# Antibody Fv mutants against a DUF2249 protein

The target is a DUF2249 domain-containing protein from Pseudomonadota.

Target sequence: MNDLLDLRALPAPEPMERVLDALDSLADGARLRVLLAREPHPLYGILARTGYRWRSEWQDDGCLVTIARNA

Starting Fv, with heavy chain (HC) and light chain (LC) each numbered sequentially: VH: QVQLVQSGAEVKKPGASVKVSCKASGYSKNLLRINWMRQAPGQGLEWMGWIDSKDGKTKYADKFQGRVTFTLDTSISTAYMELSRLRSDDTAVYYCARELKVVNVLRYWGQGTLVTVSS VL: DVVMTQSPLSLPVTLGQPASISCRSSQSVVDSDGDTYLHWYLQKPGQSPQLLIYKVSILASGVPDRFSGSGSGTDFTLKISRVEAEDVGVYYCMQGLYLPYTFGQGTKLEIK

No experiment stands behind these structures or binding outcomes; all are computed predictions.

## CDR-H3 and its surrounding loops

Q: Does HC E99L/LC L59S damage the interface?

A: Yes, binding likely suffers. CDR-H3 trades an acid for a hydrophobic side chain, while CDR-L2 becomes more polar. Neither the start nor this mutant can be placed reliably on the target, so contacts offer no explanation.

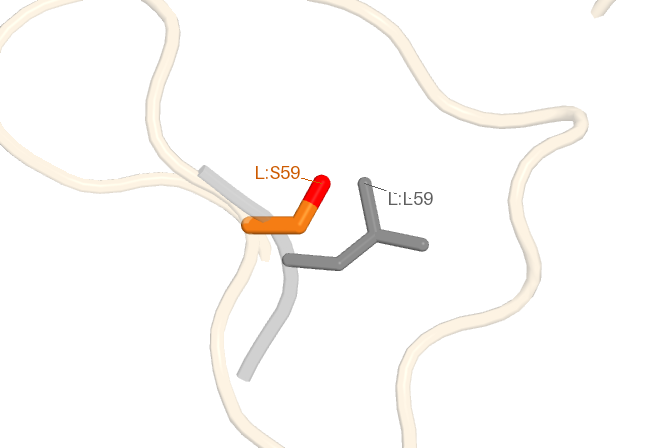
LC L59S, with the old side chain gray and the new one orange; target residues, blue in other close-ups, are too distant to appear. Only one of the repeated predictions is pictured each time, with dashes for its possible hydrogen bonds; only those that persist from model to model count as bonds in the text.

Q: Better, worse or tie: which fits HC V103A/LC D33E?

A: Worse, by prediction. Alanine trims hydrophobic surface from CDR-H3, and glutamate lengthens an acid in CDR-L1. The binding geometry stays uncertain, and either edit could be responsible.

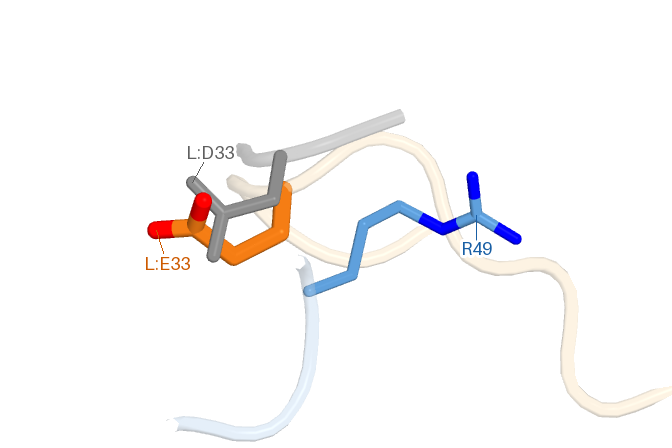
LC D33E beside target R49.

Q: What happens to binding with HC S28N/HC L100M?

A: Predicted binding is roughly unchanged. This mutant does settle into a defined position: HC N28 in CDR-H1 hydrogen-bonds to target D21 and S25, and HC M100 in CDR-H3 rests against target L20. The pairings are chemically sensible but bring no clear advantage, so the start remains the best design so far.

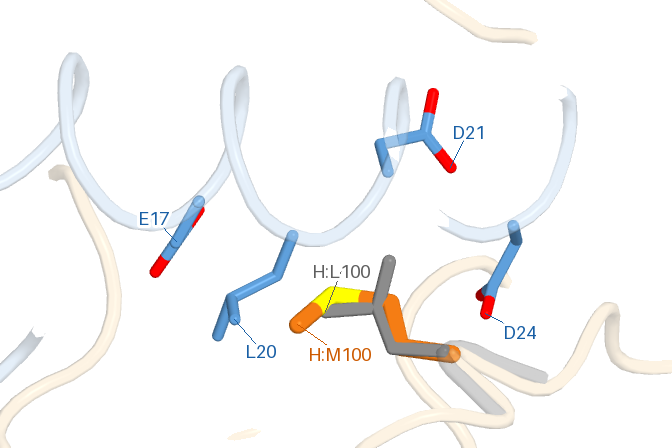
HC L100M with target E17, L20, D21 and D24.

Q: Will the target be bound less tightly after HC R107Y/LC S61R?

A: Yes, less tightly, as modelled. CDR-H3 loses a positive charge, while CDR-L2 gains one in place of a small serine. There is no dependable complex to show which matters.

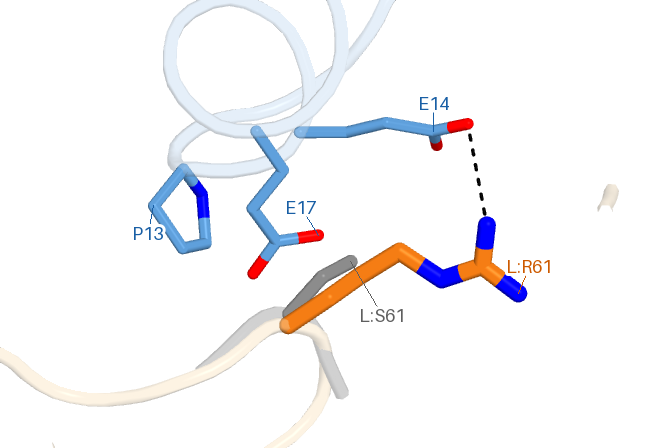
LC S61R near target P13, E14 and E17.

## CDR-H1 and the light-chain loops

Q: Does HC S28N/LC I58N harm the interface?

A: Yes, binding is expected to weaken, and no reliable contacts emerge. HC S28N also appears in the earlier tie, which casts suspicion on making hydrophobic LC I58 in CDR-L2 polar. However, HC L100M is absent here, so the comparison is imperfect.

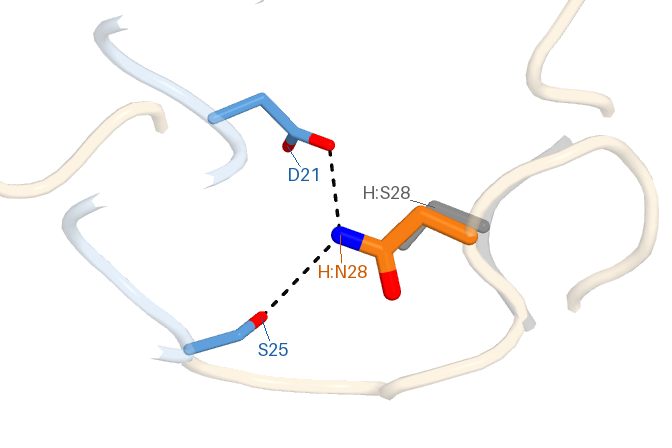
HC S28N beside target D21 and S25.

Q: How would you tag HC Y27R/LC D35F: better, worse or tie?

A: The prediction is worse. An aromatic ring in CDR-H1 gives way to a flexible cation, and an acid in CDR-L1 to a bulky ring. How either meets the target is unresolved.

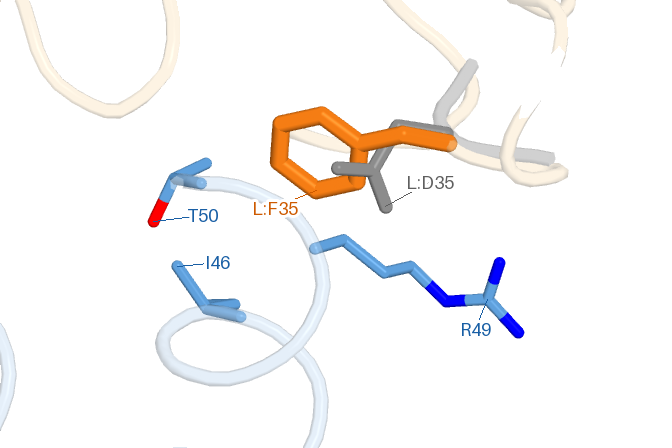
LC D35F with target I46, R49 and T50.

Q: What if we go with HC Y27Q/LC D35Q instead?

A: Computed binding gets weaker, again without a settled complex. Both positions now carry neutral amides. This mutant and the previous one both remove HC Y27, hinting that its ring is useful, though neither isolates it.

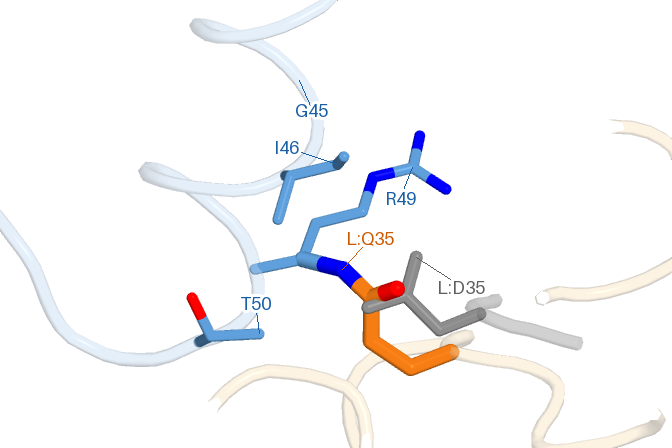
LC D35Q with target G45, I46, R49 and T50.

## CDR-H3 and the first loop of each chain

Q: Does HC K101H/HC V102F loosen the hold on the target?

A: Yes, a looser hold is predicted. Adjacent CDR-H3 positions both acquire rings, and lysine's charge is lost. Crowding is plausible, but the placement is too uncertain to confirm it.

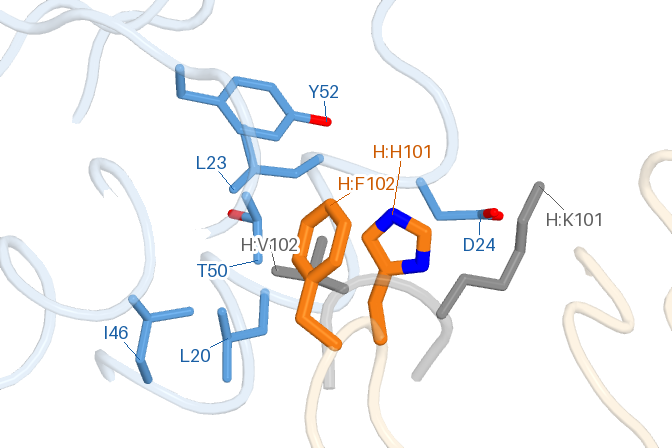
HC K101H/HC V102F among target L20, L23, D24, I46, T50 and Y52.

Q: Is HC Y27N/HC R107Y damaging to the interface?

A: Yes, binding probably declines. CDR-H1 loses its ring at HC 27, and CDR-H3 its charge at HC 107. Both losses recur from earlier weaker mutants, but no trustworthy contacts tell them apart.

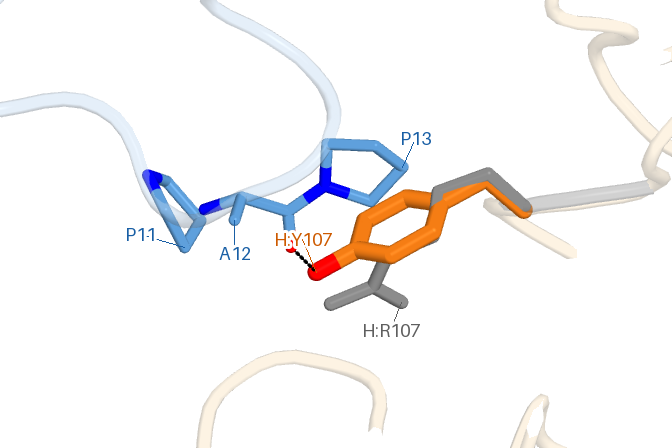
HC R107Y near target P11, A12 and P13, with the old binder overlaid on the new pose.

Q: Is HC N30K/LC D35N better, worse or a tie?

A: Far better, by prediction. Where the start has no clear placement, HC K30 in CDR-H1 now lies against target S25. LC N35 in CDR-L1 packs against target R49 and hydrogen-bonds to its backbone.

Asparagine keeps aspartate's size but can donate a hydrogen bond. Glutamine can too, so its earlier showing may reflect extra length or its partner edit. Lysine may suit the acidic stretch around target S25. The credit cannot be divided, and both edits carry forward in the best design so far.

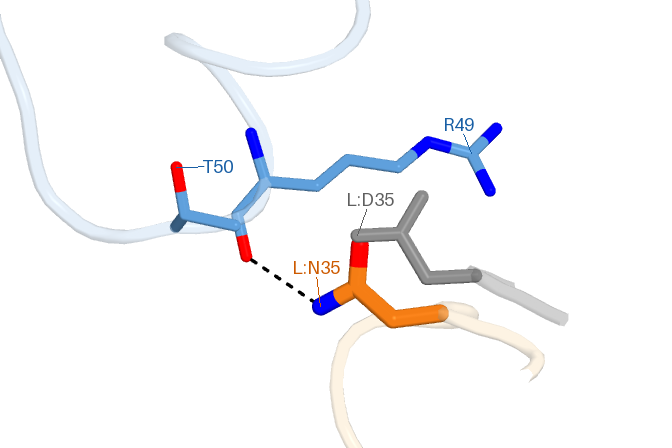
LC D35N beside target R49 and T50.

## Around target R49 and the E14–S25 helix

Q: What becomes of binding with LC G34L/LC S61K?

A: Predicted binding gets much weaker. Beforehand, LC G34 hydrogen-bonds through its backbone to target R49, while LC S61 sits against target P13 and E14 and makes a backbone hydrogen bond to target E17. The mutant loses its defined placement altogether. Leucine may distort a turn that glycine permits, and lysine, like arginine earlier, may be too long for LC 61.

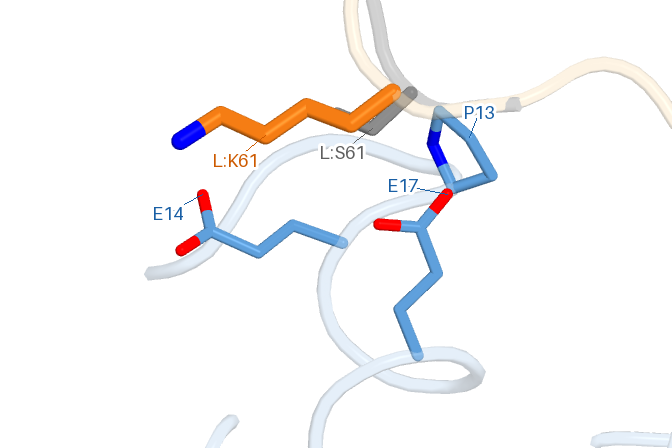
LC S61K near target P13, E14 and E17.

Q: Will the target be held less tightly after HC L100H/LC D33W?

A: Yes, far less tightly, as modelled. In the best design so far, HC L100 leans on target D21 and LC D33 only grazes target R49; afterward, no reliable arrangement remains. A polar ring may fit poorly in leucine's place, or tryptophan may crowd CDR-L1.

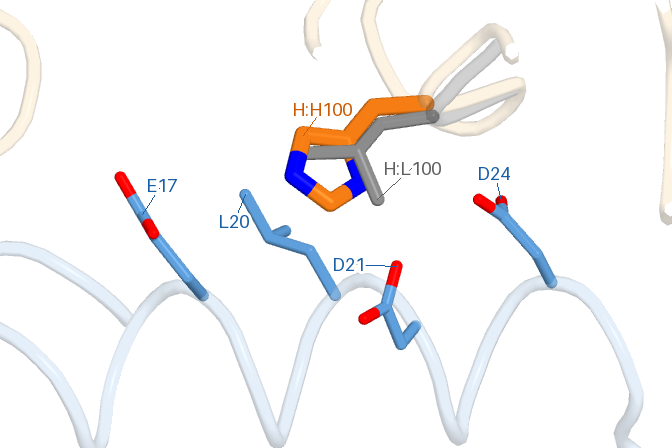
HC L100H with target E17, L20, D21 and D24.

Q: Does LC D33K/LC S57F hurt the interface?

A: No, it likely benefits binding. LC K33 brushes target R49 just as the aspartate does, and LC 57 in CDR-L2 makes no lasting target contact before or after. Contacts therefore do not explain the gain, though a more positive binder might suit this target's acidic helix. Both edits are kept.

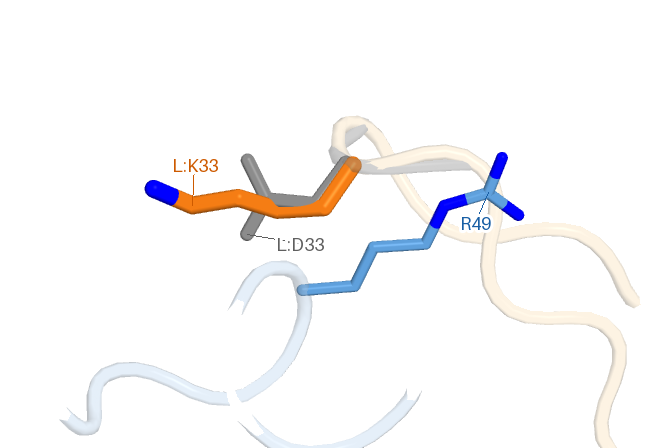
LC D33K beside target R49.

Q: Which tag goes on HC N104R/LC I58L: better, worse or tie?

A: Better, as computed. LC I58 only skims target M16 and I46, whereas LC L58 packs against target M16. Moving the side chain's branch outward may improve the hydrophobic fit, consistent with the weaker LC I58N mutant. HC 104 in CDR-H3 has no persistent target contact in either form, though it could act indirectly. Both edits join the best design so far.

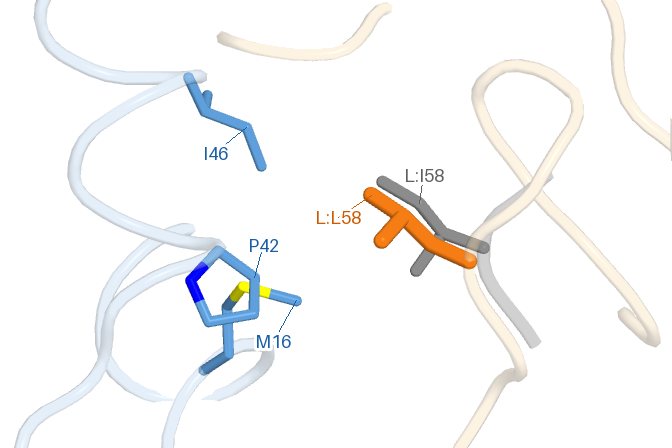
LC I58L with target M16, P42 and I46.

Q: What happens if we go with HC L100Y/HC V102I?

A: Binding is predicted to weaken. HC Y100 keeps leucine's contacts with target L20 and D21, and adds packing and a hydrogen bond at target E17, the bond going to its backbone. HC I102 retains target L23, T50 and Y52 and the backbone hydrogen bond to target D24, but loses target L20.

Elsewhere, LC Y54 gains contact with target L20, while HC R107 stops packing against target E17 and LC L58 against target M16. The larger side chains may shift their neighbors, so a new hydrogen bond need not bring a net gain. Neither edit is kept.

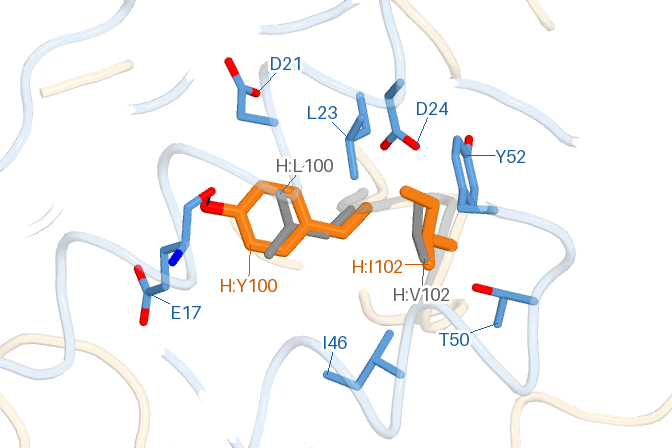
HC L100Y/HC V102I among target E17, D21, L23, D24, I46, T50 and Y52.

## The whole interface

The overall best design carries HC N30K/HC N104R/LC D33K/LC D35N/LC S57F/LC I58L. It has a confidently modelled interface and is predicted to bind far better than the start.

Final sequence: VH: QVQLVQSGAEVKKPGASVKVSCKASGYSKKLLRINWMRQAPGQGLEWMGWIDSKDGKTKYADKFQGRVTFTLDTSISTAYMELSRLRSDDTAVYYCARELKVVRVLRYWGQGTLVTVSS VL: DVVMTQSPLSLPVTLGQPASISCRSSQSVVDSKGNTYLHWYLQKPGQSPQLLIYKVFLLASGVPDRFSGSGSGTDFTLKISRVEAEDVGVYYCMQGLYLPYTFGQGTKLEIK

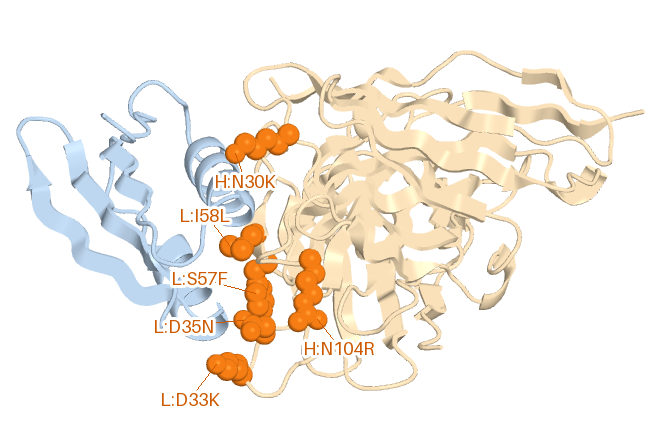
The final complex, with the target pale blue, the binder pale orange and side chains that differ from the start as orange spheres.

The predictions favor positive charge facing the target's acidic helix: HC R98 forms a salt bridge with target D21, and HC R107 with target E17. Between these arginines in CDR-H3, they favor modest aliphatic side chains. HC L100, HC V102 and HC V103 all meet target L20, and the valines together also cover target L23, I46, T50 and Y52. HC K101 and HC V102 add backbone hydrogen bonds to target D24.

Around that center, the favored CDR-H1 sets aromatic HC Y27 against target R18, HC K30 against target S25, and HC L32 against target D24 and S25. The light chain supplies a short amide, LC N35, for the backbone of target R49, hydrophobic LC L58 for target M16, and small LC S61 beside target P13 and E14.

The predictions disfavor rings at HC 100, extra bulk at HC 102, LC 34 or LC 61, and removal of HC Y27 or HC R107. Because every mutant pairs two edits, each of these preferences is an inference.